# Side chain by side chain: a nanobody against XisI

The surface of the XisI protein that this nanobody covers centers on an acidic strand and loop with a tryptophan in their midst. A hydrophobic patch lies to one side, and a run of aromatic side chains to the other.

Target sequence: MDRLKHHRKIIKEVLTEYHQLNEKSGSTTESALAFGEVHEQYLLLLMGWHKDERIKSVIIHIRLKDEKIWIEEDWTEDGVATDLLHKGIAREEIVLAFHPPHVRQYTEFAFA

Starting nanobody: QWQLVESGGGLVQAGGSLRLSCTASGFPFVFRNMGWYRQTAGNEREWVAFISKFGSPKYADSVKGRFTISRDNAKNTVYLQMNSLKPEDTAVYYCATVRGSADPEIVSAYYWGQGTPVTVSS

This is the structural model for those sequences.
Amino acid sequence: MDRLKHHRKIIKEVLTEYHQLNEKSGSTTESALAFGEVHEQYLLLLMGWHKDERIKSVIIHIRLKDEKIWIEEDWTEDGVATDLLHKGIAREEIVLAFHPPHVRQYTEFAFA
Amino acid sequence: QWQLVESGGGLVQAGGSLRLSCTASGFPFVFRNMGWYRQTAGNEREWVAFISKFGSPKYADSVKGRFTISRDNAKNTVYLQMNSLKPEDTAVYYCATVRGSADPEIVSAYYWGQGTPVTVSS
């Protein structure tokens, strides 16, 4: 299977599962998937209100870049990287991009 | 703007208790994992406790059984109940957000509160 197509499929599956979990949670906030395949940007968005406070946030932002999976944002409980590993993605193919480069050396994931 | 404000620190005798609070504004608190960290003079900040957005706690070995982290999503507040305090708990305590793929022991937060000092006298 084309590795890019495989990664894209897995990323979409994982984000869809998180979206479905949020919709089942009874939350007063709504989530939405945004898949921009032209530029390989995969987003889970959260919108709504908590009392009078506007909720408008990117919960997960994943992009495909340089044949690797870059996690640009991740506000999940256990880490979206954990879900990718469970679906068979190797640690060497994942970059925790929400860390500055000098911190990435302390993780078990790819630097770049 | 994102803001974290710690409070509740002070001077306490060994064996005493304090309750720290951290109130958040300007971000969707209910969907953020939170942590407490502490720093002594001349040292790096060290992780103390973590609480997931769902309320699942984790603790550093040095504080297990003595500290309890909790959250009140209605008040956008995370708490650290510190019991059986020891002089080695003396530090400035900071709260921070923790990203899901991050190990809480890796200090990588970019939004810190001002900190609340805790002094435990012997």
């Amino acid at each position: 299977m084309d590795r890019l197509k495989h990664h894209r499929k897995i990323i979409k599956e994982v984000l869809t599962e998180y979206h479905q979990l949020n919709e089942k949670s009874g939350s007063t906030t709504e989530s939405a998937l945004a898949f921009g395949e032209v530029h390989e940007q995969y987003l889970l968005l959260l919108m709504g209100w908590h009392k009078d406070e506007r909720i408008k946030s990117v919960i997960i932002h994943i992009r495909l870049k340089d044949e690797k999976i870059w996690i640009e944002e991740d506000w999940t409980e256990d880490g979206v990287a954990t879900d990718l590993l469970h679906k068979g993605i190797a640690r060497e193919e994942i970059v925790l991009a929400f860390h500055p480069p000098h911190v990435r050396q302390y993780t078990e994931f790819a630097f770049a | 703007q994102w803001q974290l404000v710690e409070s509740g620190g002070g001077l306490v005798q060994a064996g005493g208790s304090l309750r720290l609070s951290c109130t958040a504004s300007g971000f969707p608190f209910v969907f953020r994992n939170m942590g407490w960290y502490r720093q002594t003079a001349g040292n790096e900040r060290e992780w103390v406790a973590f609480i997931s957005k769902f309320g699942s706690p984790k603790y550093a070995d040095s504080v297990k059984g003595r500290f309890t982290i909790s959250r009140d999503n209605a008040k956008n507040t995370v708490y650290l109940q510190m019991n059986s305090l020891k002089p080695e708990d003396t530090a400035v305590y900071y709260c921070a957000t923790v990203r899901g793929s991050a190990d809480p022991e890796i200090v990588s937060a970019y939004y810190w509160g001002q900190g609340t000092p805790v002094t435990v006298s012997s």

Every complex here is a computed model, and every binding outcome is a prediction, not a measurement. Numbering runs sequentially along each chain, without an antibody scheme. All mutations are in the nanobody, and each candidate is compared with its parent, the best design so far.

## Gly100→Ala

Binder Gly100, in CDR3, makes backbone-to-backbone hydrogen bonds with target Asp74 and Gly79. What does adding a methyl group do?

It brings a large predicted loss, with no reliable bound arrangement. The backbones probably approach too closely to admit a side chain. The starting design remains the parent.

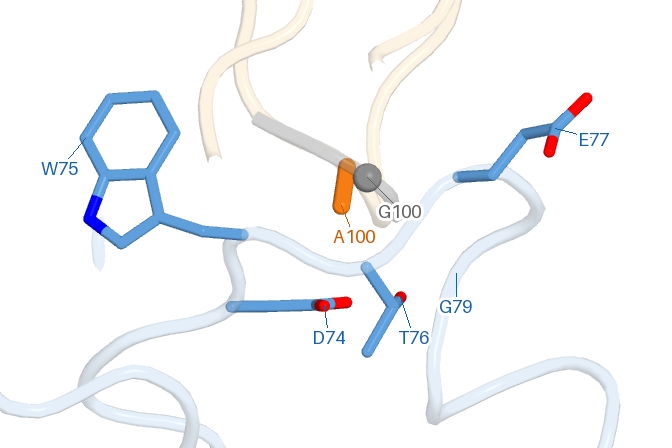
Gly100→Ala laid onto the parent's pose, with the old residue gray, the new one orange and target residues, including Asp74 and Gly79, blue. Dashes in these pictures mark polar contacts in a single prediction; the discussion ignores those that don't recur across predictions.

## Gly26→Ser and Ser101→Leu

Binder Gly26 has no steady target contact. Ser101, in CDR3, hydrogen-bonds to target Asp74 and the backbone of Val80 and Ala81, and rests against Phe98. How do serine and leucine fare in their places?

Predicted affinity is lower, and the binding geometry is uncertain. Leucine's lack of a hydroxyl is the likelier cause, though the two mutations are not separated.

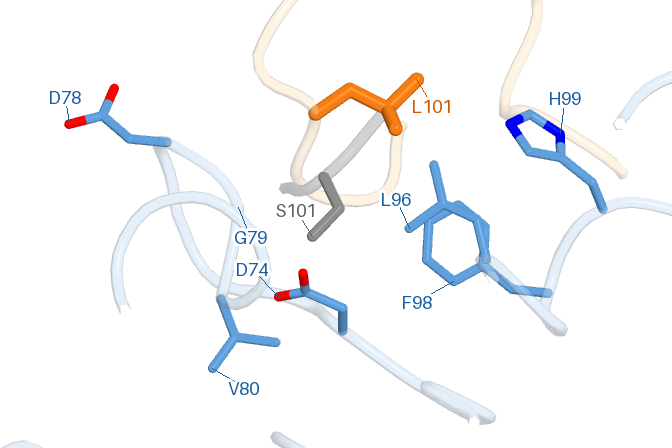
Ser101→Leu near target Asp74, Val80 and Phe98.

## Ser108→Ala

Further along CDR3, Ser108 lies against target His99. Does it matter if alanine removes its hydroxyl?

The mutation is computed to be unfavorable, and no dependable complex emerges. A polar group may suit the neighboring histidine, although the parent's packing contact alone does not explain the loss.

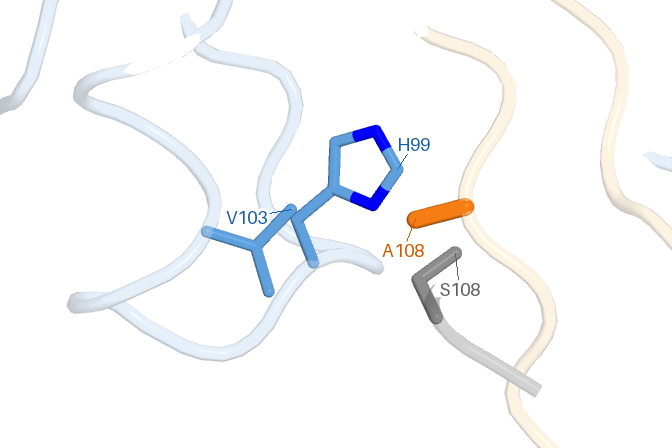
Ser108→Ala beside target His99 and Val103.

## Arg99→Gly and Ala102→Val

Binder Arg99 forms a salt bridge with target Glu73 and leans on Asp74, Trp75 and Phe98. Its CDR3 neighbor Ala102 just grazes Phe98. What if the first shrinks and the second grows?

Predicted binding is greatly reduced, leaving the nanobody's placement unresolved. Glycine gives up both charge and packing and may loosen the loop, though valine could contribute too.

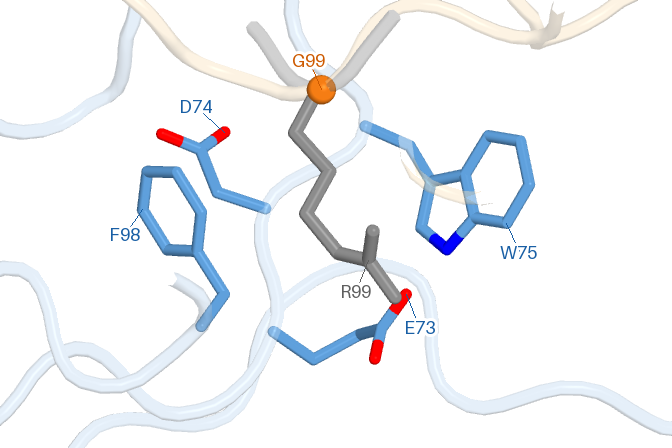
Arg99→Gly with target Glu73, Asp74, Trp75 and Phe98.

## Phe54→Arg and Glu105→Thr

In CDR2, Phe54 sits against target Glu77, while Glu105 in CDR3 makes no lasting contact. What comes of arginine and threonine here?

The result is a large predicted gain, and this candidate becomes the parent. Binder Arg54 keeps the packing and adds a salt bridge to Glu77. That glutamate also gains contact with binder Lys53 and a hydrogen bond between its backbone and binder Asn33. A cation plausibly suits the carboxylate better than a phenyl ring does. The new Thr105 has no steady contact, but removing a negative charge near an acidic surface may help as well.

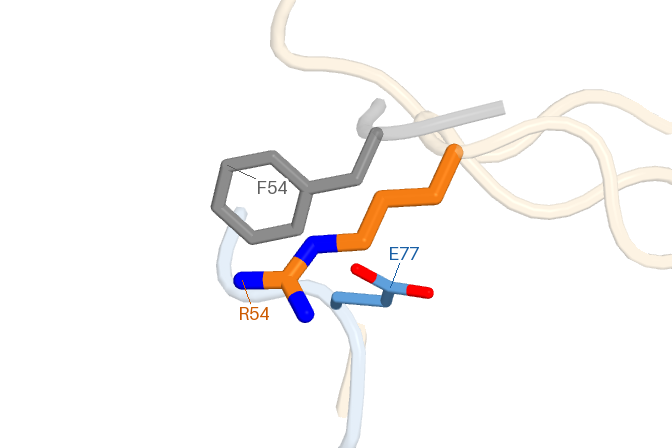
Phe54→Arg next to target Glu77.

## Ile106→Ser

Binder Ile106 nestles against target Tyr106 and Thr107. How does a small polar residue serve here?

Predicted affinity is much lower, with no clear docking arrangement. Serine probably offers too little nonpolar surface to cover the tyrosine ring.

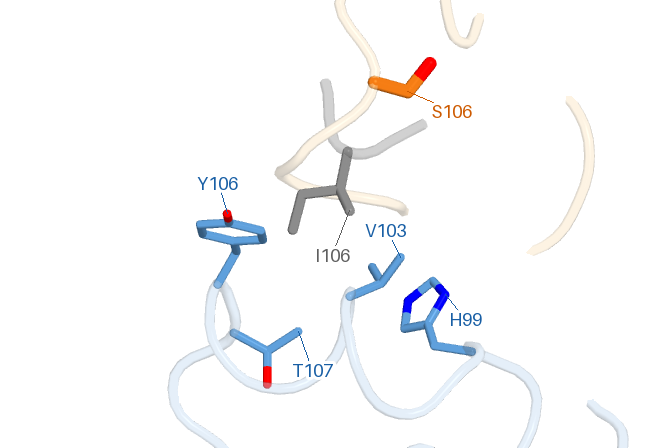
Ile106→Ser near target Val103, Tyr106 and Thr107.

## Ser52→Asp and Ser108→Met

Binder Ser52 hydrogen-bonds to target Glu77. In this parent, binder Ser108 hydrogen-bonds to target His99 and also touches Val103. What follows when both serines change?

The pair is predicted to be severely damaging, and the complex is poorly defined. Aspartate would put negative charge beside a glutamate, while methionine trades a hydroxyl for bulk. Either could be responsible.

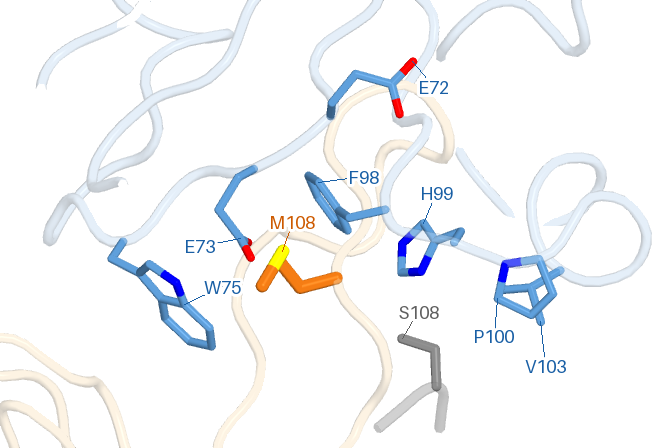
Ser108→Met laid onto the parent's pose, near target Phe98, His99 and Val103.

## Ser101→Met

Binder Ser101 links target Asp74 with the backbone of Val80 and Ala81 through hydrogen bonds. Can flexible methionine take its place?

This single mutation gives a large predicted loss and no trustworthy pose. The site appears to need a small hydrogen-bonding group, for which flexibility is no substitute.

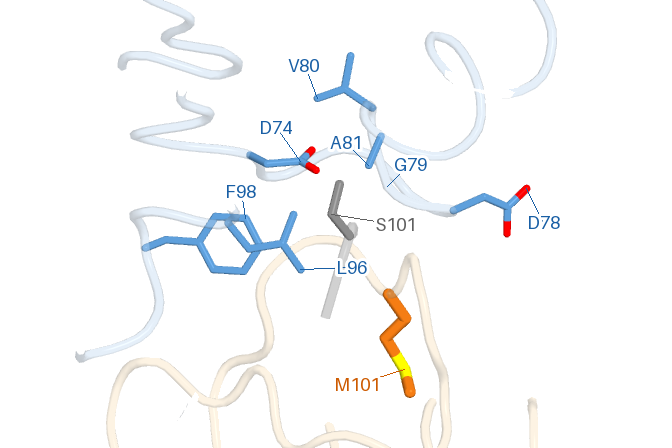
Ser101→Met among target Asp74, Val80, Ala81 and Phe98.

## Arg32→Asn and Arg54→Phe

Arg32, in CDR1, hydrogen-bonds to target Ser57 and lies on Trp75, and binder Arg54 pairs with target Glu77. What is the effect of replacing both arginines?

It is computed to be strongly unfavorable, and the models settle on no binding mode. Losing positive charge against an acidic site is a plausible cause, but each mutation's share is unknown.

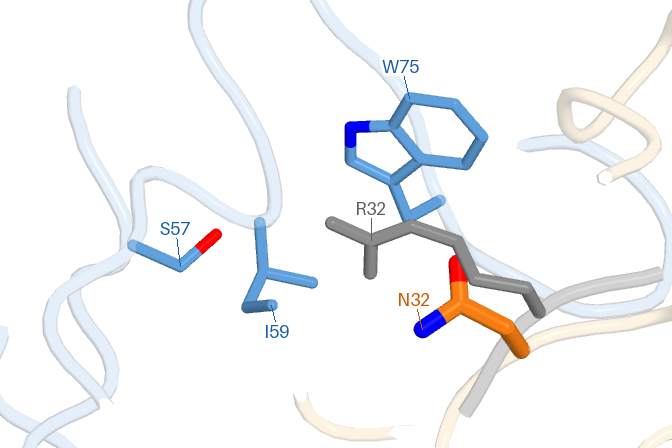
Arg32→Asn with target Ser57, Ile59 and Trp75.

## Gly100→Phe

Binder Gly100 meets target Asp74 and Gly79 through backbone alone. What would an aromatic ring bring?

Predicted binding is sharply reduced, with no credible fit. As with alanine, a side chain probably obstructs the backbone pairing.

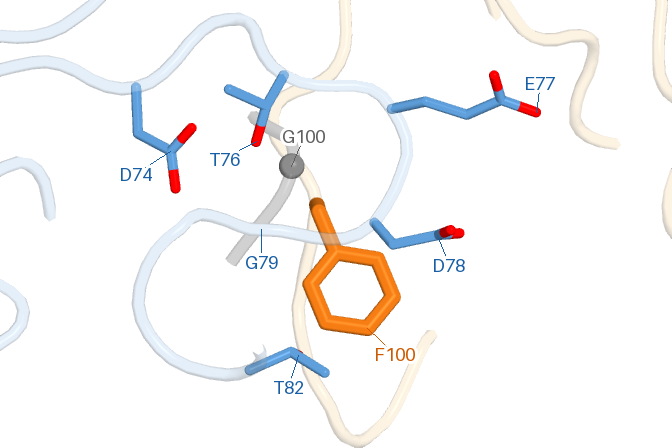
Gly100→Phe near target Asp74, Gly79 and Thr82.

## Gly100→Asp and Tyr110→Phe

Aspartate replaces the same backbone-bonded glycine, and binder Tyr110, which only brushes target Phe98, loses its hydroxyl. How does this candidate compare?

Its predicted affinity is far lower, and its contacts cannot be assigned. The other Gly100 variants point toward the aspartate, which would add charge repulsion to crowding. The tyrosine mutation is not isolated.

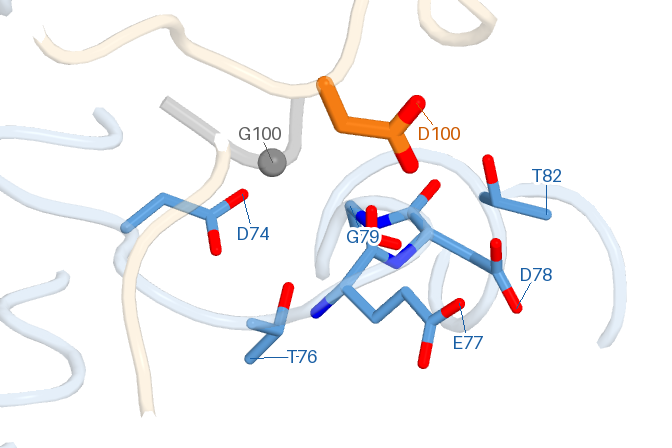
Gly100→Asp laid onto the parent's pose, beside target Asp74, Glu77 and Asp78.

## Lys53→Asn and Arg99→Tyr

Binder Lys53 touches target Glu77. Binder Arg99 bridges to target Glu73 and contacts Asp74, Trp75 and Phe98. What happens when both become neutral?

There is a predicted loss. Binder Asn53 still touches Glu77 and hydrogen-bonds to the target's Trp75 backbone, but Tyr99 retains only the Phe98 contact. Binder Arg32 takes over the salt bridge with Glu73, and binder Pro28 and Phe31 meet Trp75 as Thr97 leaves it. This rearrangement may only partly offset the missing charges.

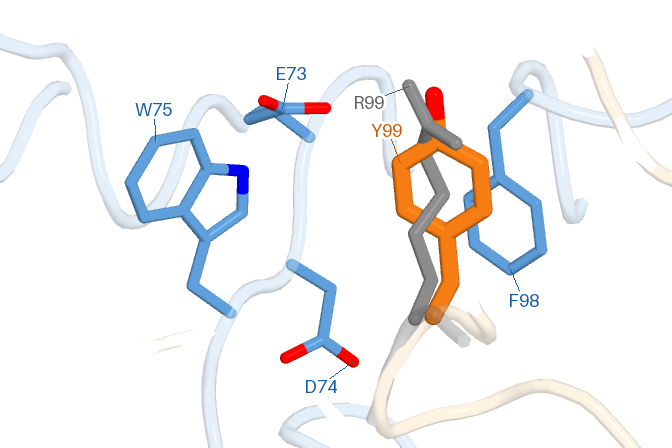
Arg99→Tyr with target Glu73, Trp75 and Phe98.

## Arg54→Val and Ser101→Tyr

Binder Arg54 pairs with target Glu77, and binder Ser101 bonds to target Asp74, Val80 and Ala81. Where do valine and tyrosine lead?

They lead to a large predicted loss, without a well-defined interface. Valine cannot form the salt bridge, and tyrosine probably holds its hydroxyl too far out to mimic serine.

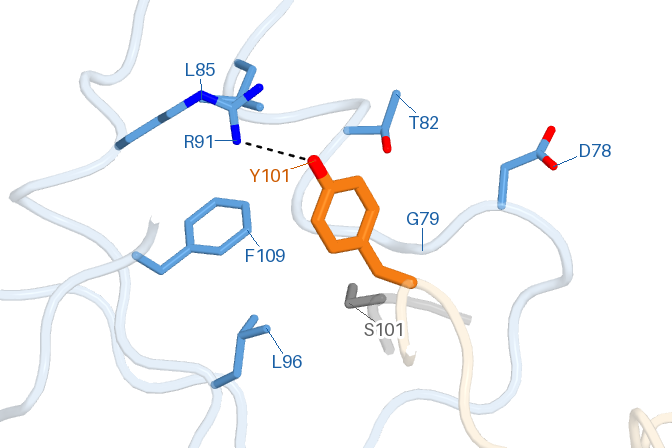
Ser101→Tyr near target Gly79, Thr82 and Leu96.

## Ser52→His

Ser52, in CDR2, sits snugly against target Glu77 and hydrogen-bonds to it. Can histidine, another hydrogen-bond donor, fill the role?

The swap is predicted to be highly damaging, and the pose becomes uncertain. The ring is probably too bulky for a spot so near the glutamate.

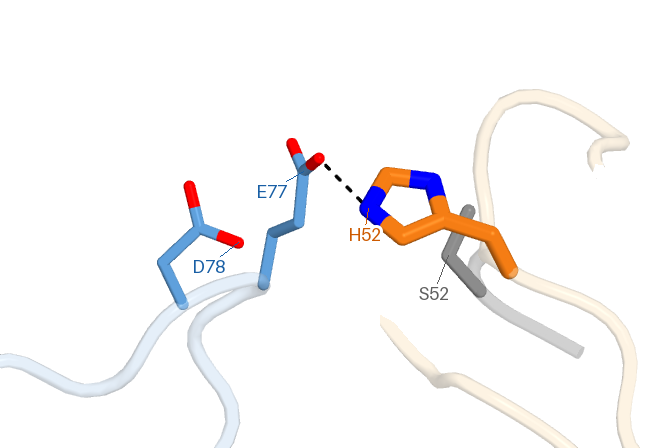
Ser52→His beside target Glu77 and Asp78.

## Asn33→Tyr and Ser101→Leu

Asn33, in CDR1, hydrogen-bonds to the backbone of target Glu77, while binder Ser101 holds its polar network around target Asp74. How are two larger residues received?

Predicted affinity is much lower, and no convincing complex forms. Both mutations likely disrupt hydrogen bonds. The loss exceeds that of the earlier Ser101→Leu candidate, but the parents differ, so tyrosine's part is unclear.

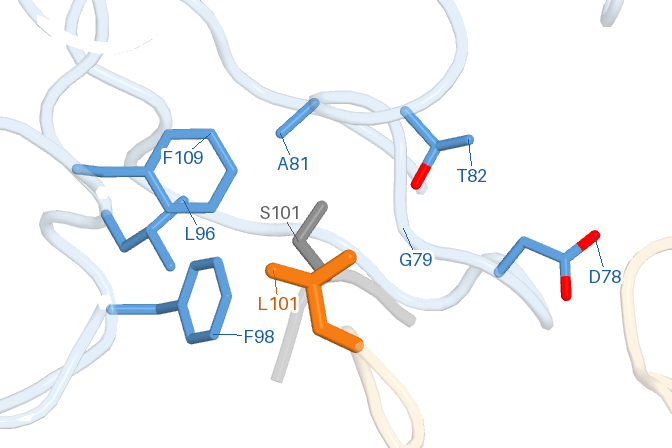
Ser101→Leu near target Gly79, Ala81 and Phe98.

## Arg54→Phe and Asp103→Ser

Binder Arg54, the partner of target Glu77, returns to phenylalanine, and binder Asp103, which has no regular contact, becomes serine. What is the net effect?

The combination is computed to be very unfavorable, with no secure placement. Overall charge is unchanged and binder Thr105 remains, which suggests that the local salt bridge matters, although Asp103 could have a role in shaping CDR3.

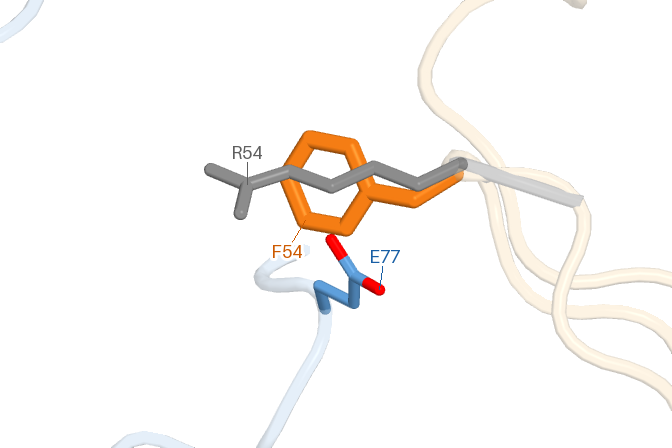
Arg54→Phe laid onto the parent's pose, next to target Glu77.

## Arg99→Ile

Binder Arg99 offers charge to target Glu73 and packing to Trp75 and Phe98. How does a purely hydrophobic residue do?

Predicted binding is greatly reduced, and the bound geometry is unresolved. Short, branched isoleucine presumably lacks both the reach and the charge this site favors.

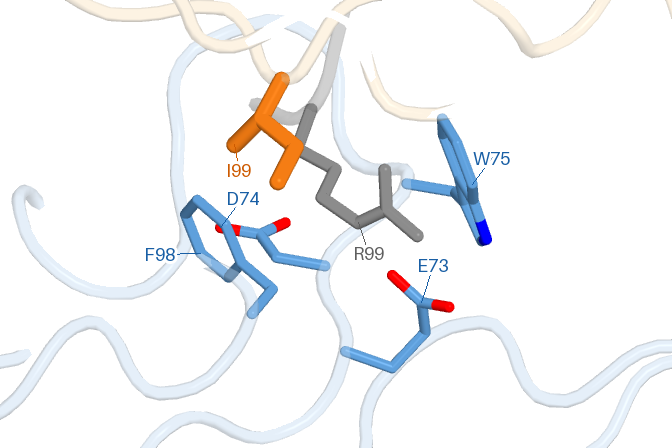
Arg99→Ile laid onto the parent's pose, with target Glu73, Trp75 and Phe98.

## Tyr110→Leu

Near the end of CDR3, Tyr110 makes only glancing contact with target Phe98. What does a smaller, aliphatic side chain change?

Leucine is predicted to be advantageous, and this candidate becomes the parent. It has no steady target contact itself. Binder Pro28 and Phe31 gain contact with target Trp75 while binder Trp2, Thr97 and Arg99 lose it, and binder Val30 meets target His50. The benefit may come indirectly from a reseating of CDR1, but the contacts do not establish this.

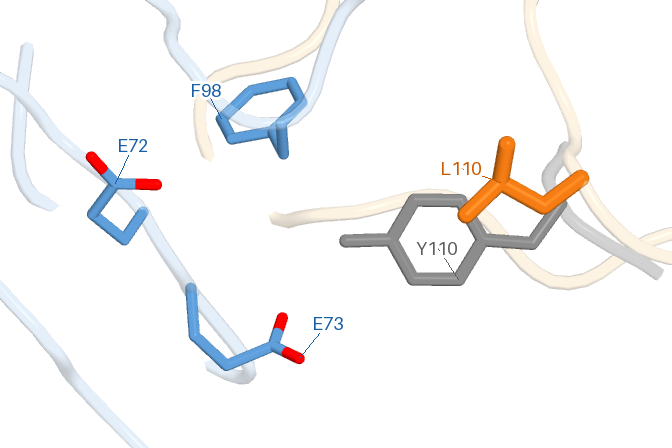
Tyr110→Leu near target Glu72, Glu73 and Phe98.

## Ile106→Leu

Binder Ile106 still rests on target Tyr106 and Thr107. Does its isomer behave differently?

Predicted affinity is lower, so the parent stays. Leucine keeps both contacts and adds target Val103. Binder Arg32 regains its bond to target Ser57, and target Trp75 shifts from binder Pro28 and Phe31 back to Thr97 and Arg99. Branching may affect how the nanobody sits, though the local contacts reveal no obvious defect.

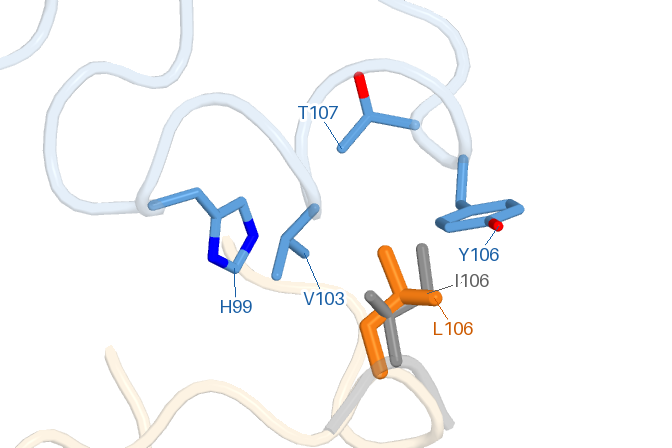
Ile106→Leu with target Val103, Tyr106 and Thr107.

## What XisI wants from a binder

The best design overall carries Phe54→Arg, Glu105→Thr and Tyr110→Leu, a large predicted gain over the start.

Final nanobody: QWQLVESGGGLVQAGGSLRLSCTASGFPFVFRNMGWYRQTAGNEREWVAFISKRGSPKYADSVKGRFTISRDNAKNTVYLQMNSLKPEDTAVYYCATVRGSADPTIVSALYWGQGTPVTVSS

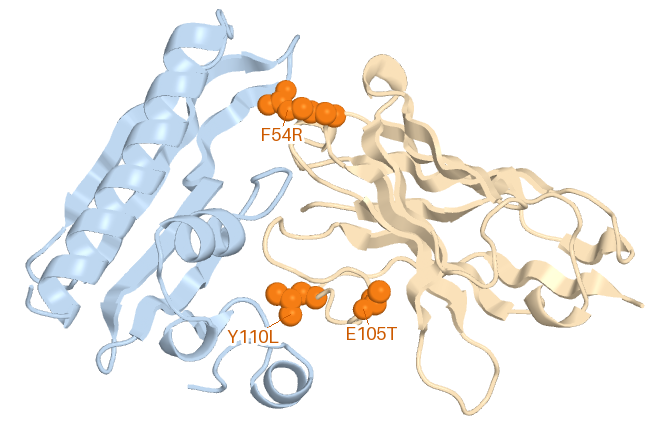
The final complex, with the target pale blue, the binder pale orange, and binder Arg54, Thr105 and Leu110 as orange spheres.

The predictions favor positive charge placed directly against the target's glutamates: binder Arg54 at Glu77 and binder Arg99 at Glu73. They also favor small residues where the chains come closest, with binder Gly100 pairing backbones and binder Ser52, Ser101 and Ser108 supplying hydroxyls.

Around this polar core, the favored design sets binder Ile106 against target Tyr106, and binder Pro28 and Phe31 against target Ile55 and Trp75. Leucine is preferred to tyrosine at binder position 110. The changes to avoid in the binder are a side chain at 100, bulk at 52 or 101, loss of the arginine at 54 or 99, and replacement of Ile106 with serine or even leucine.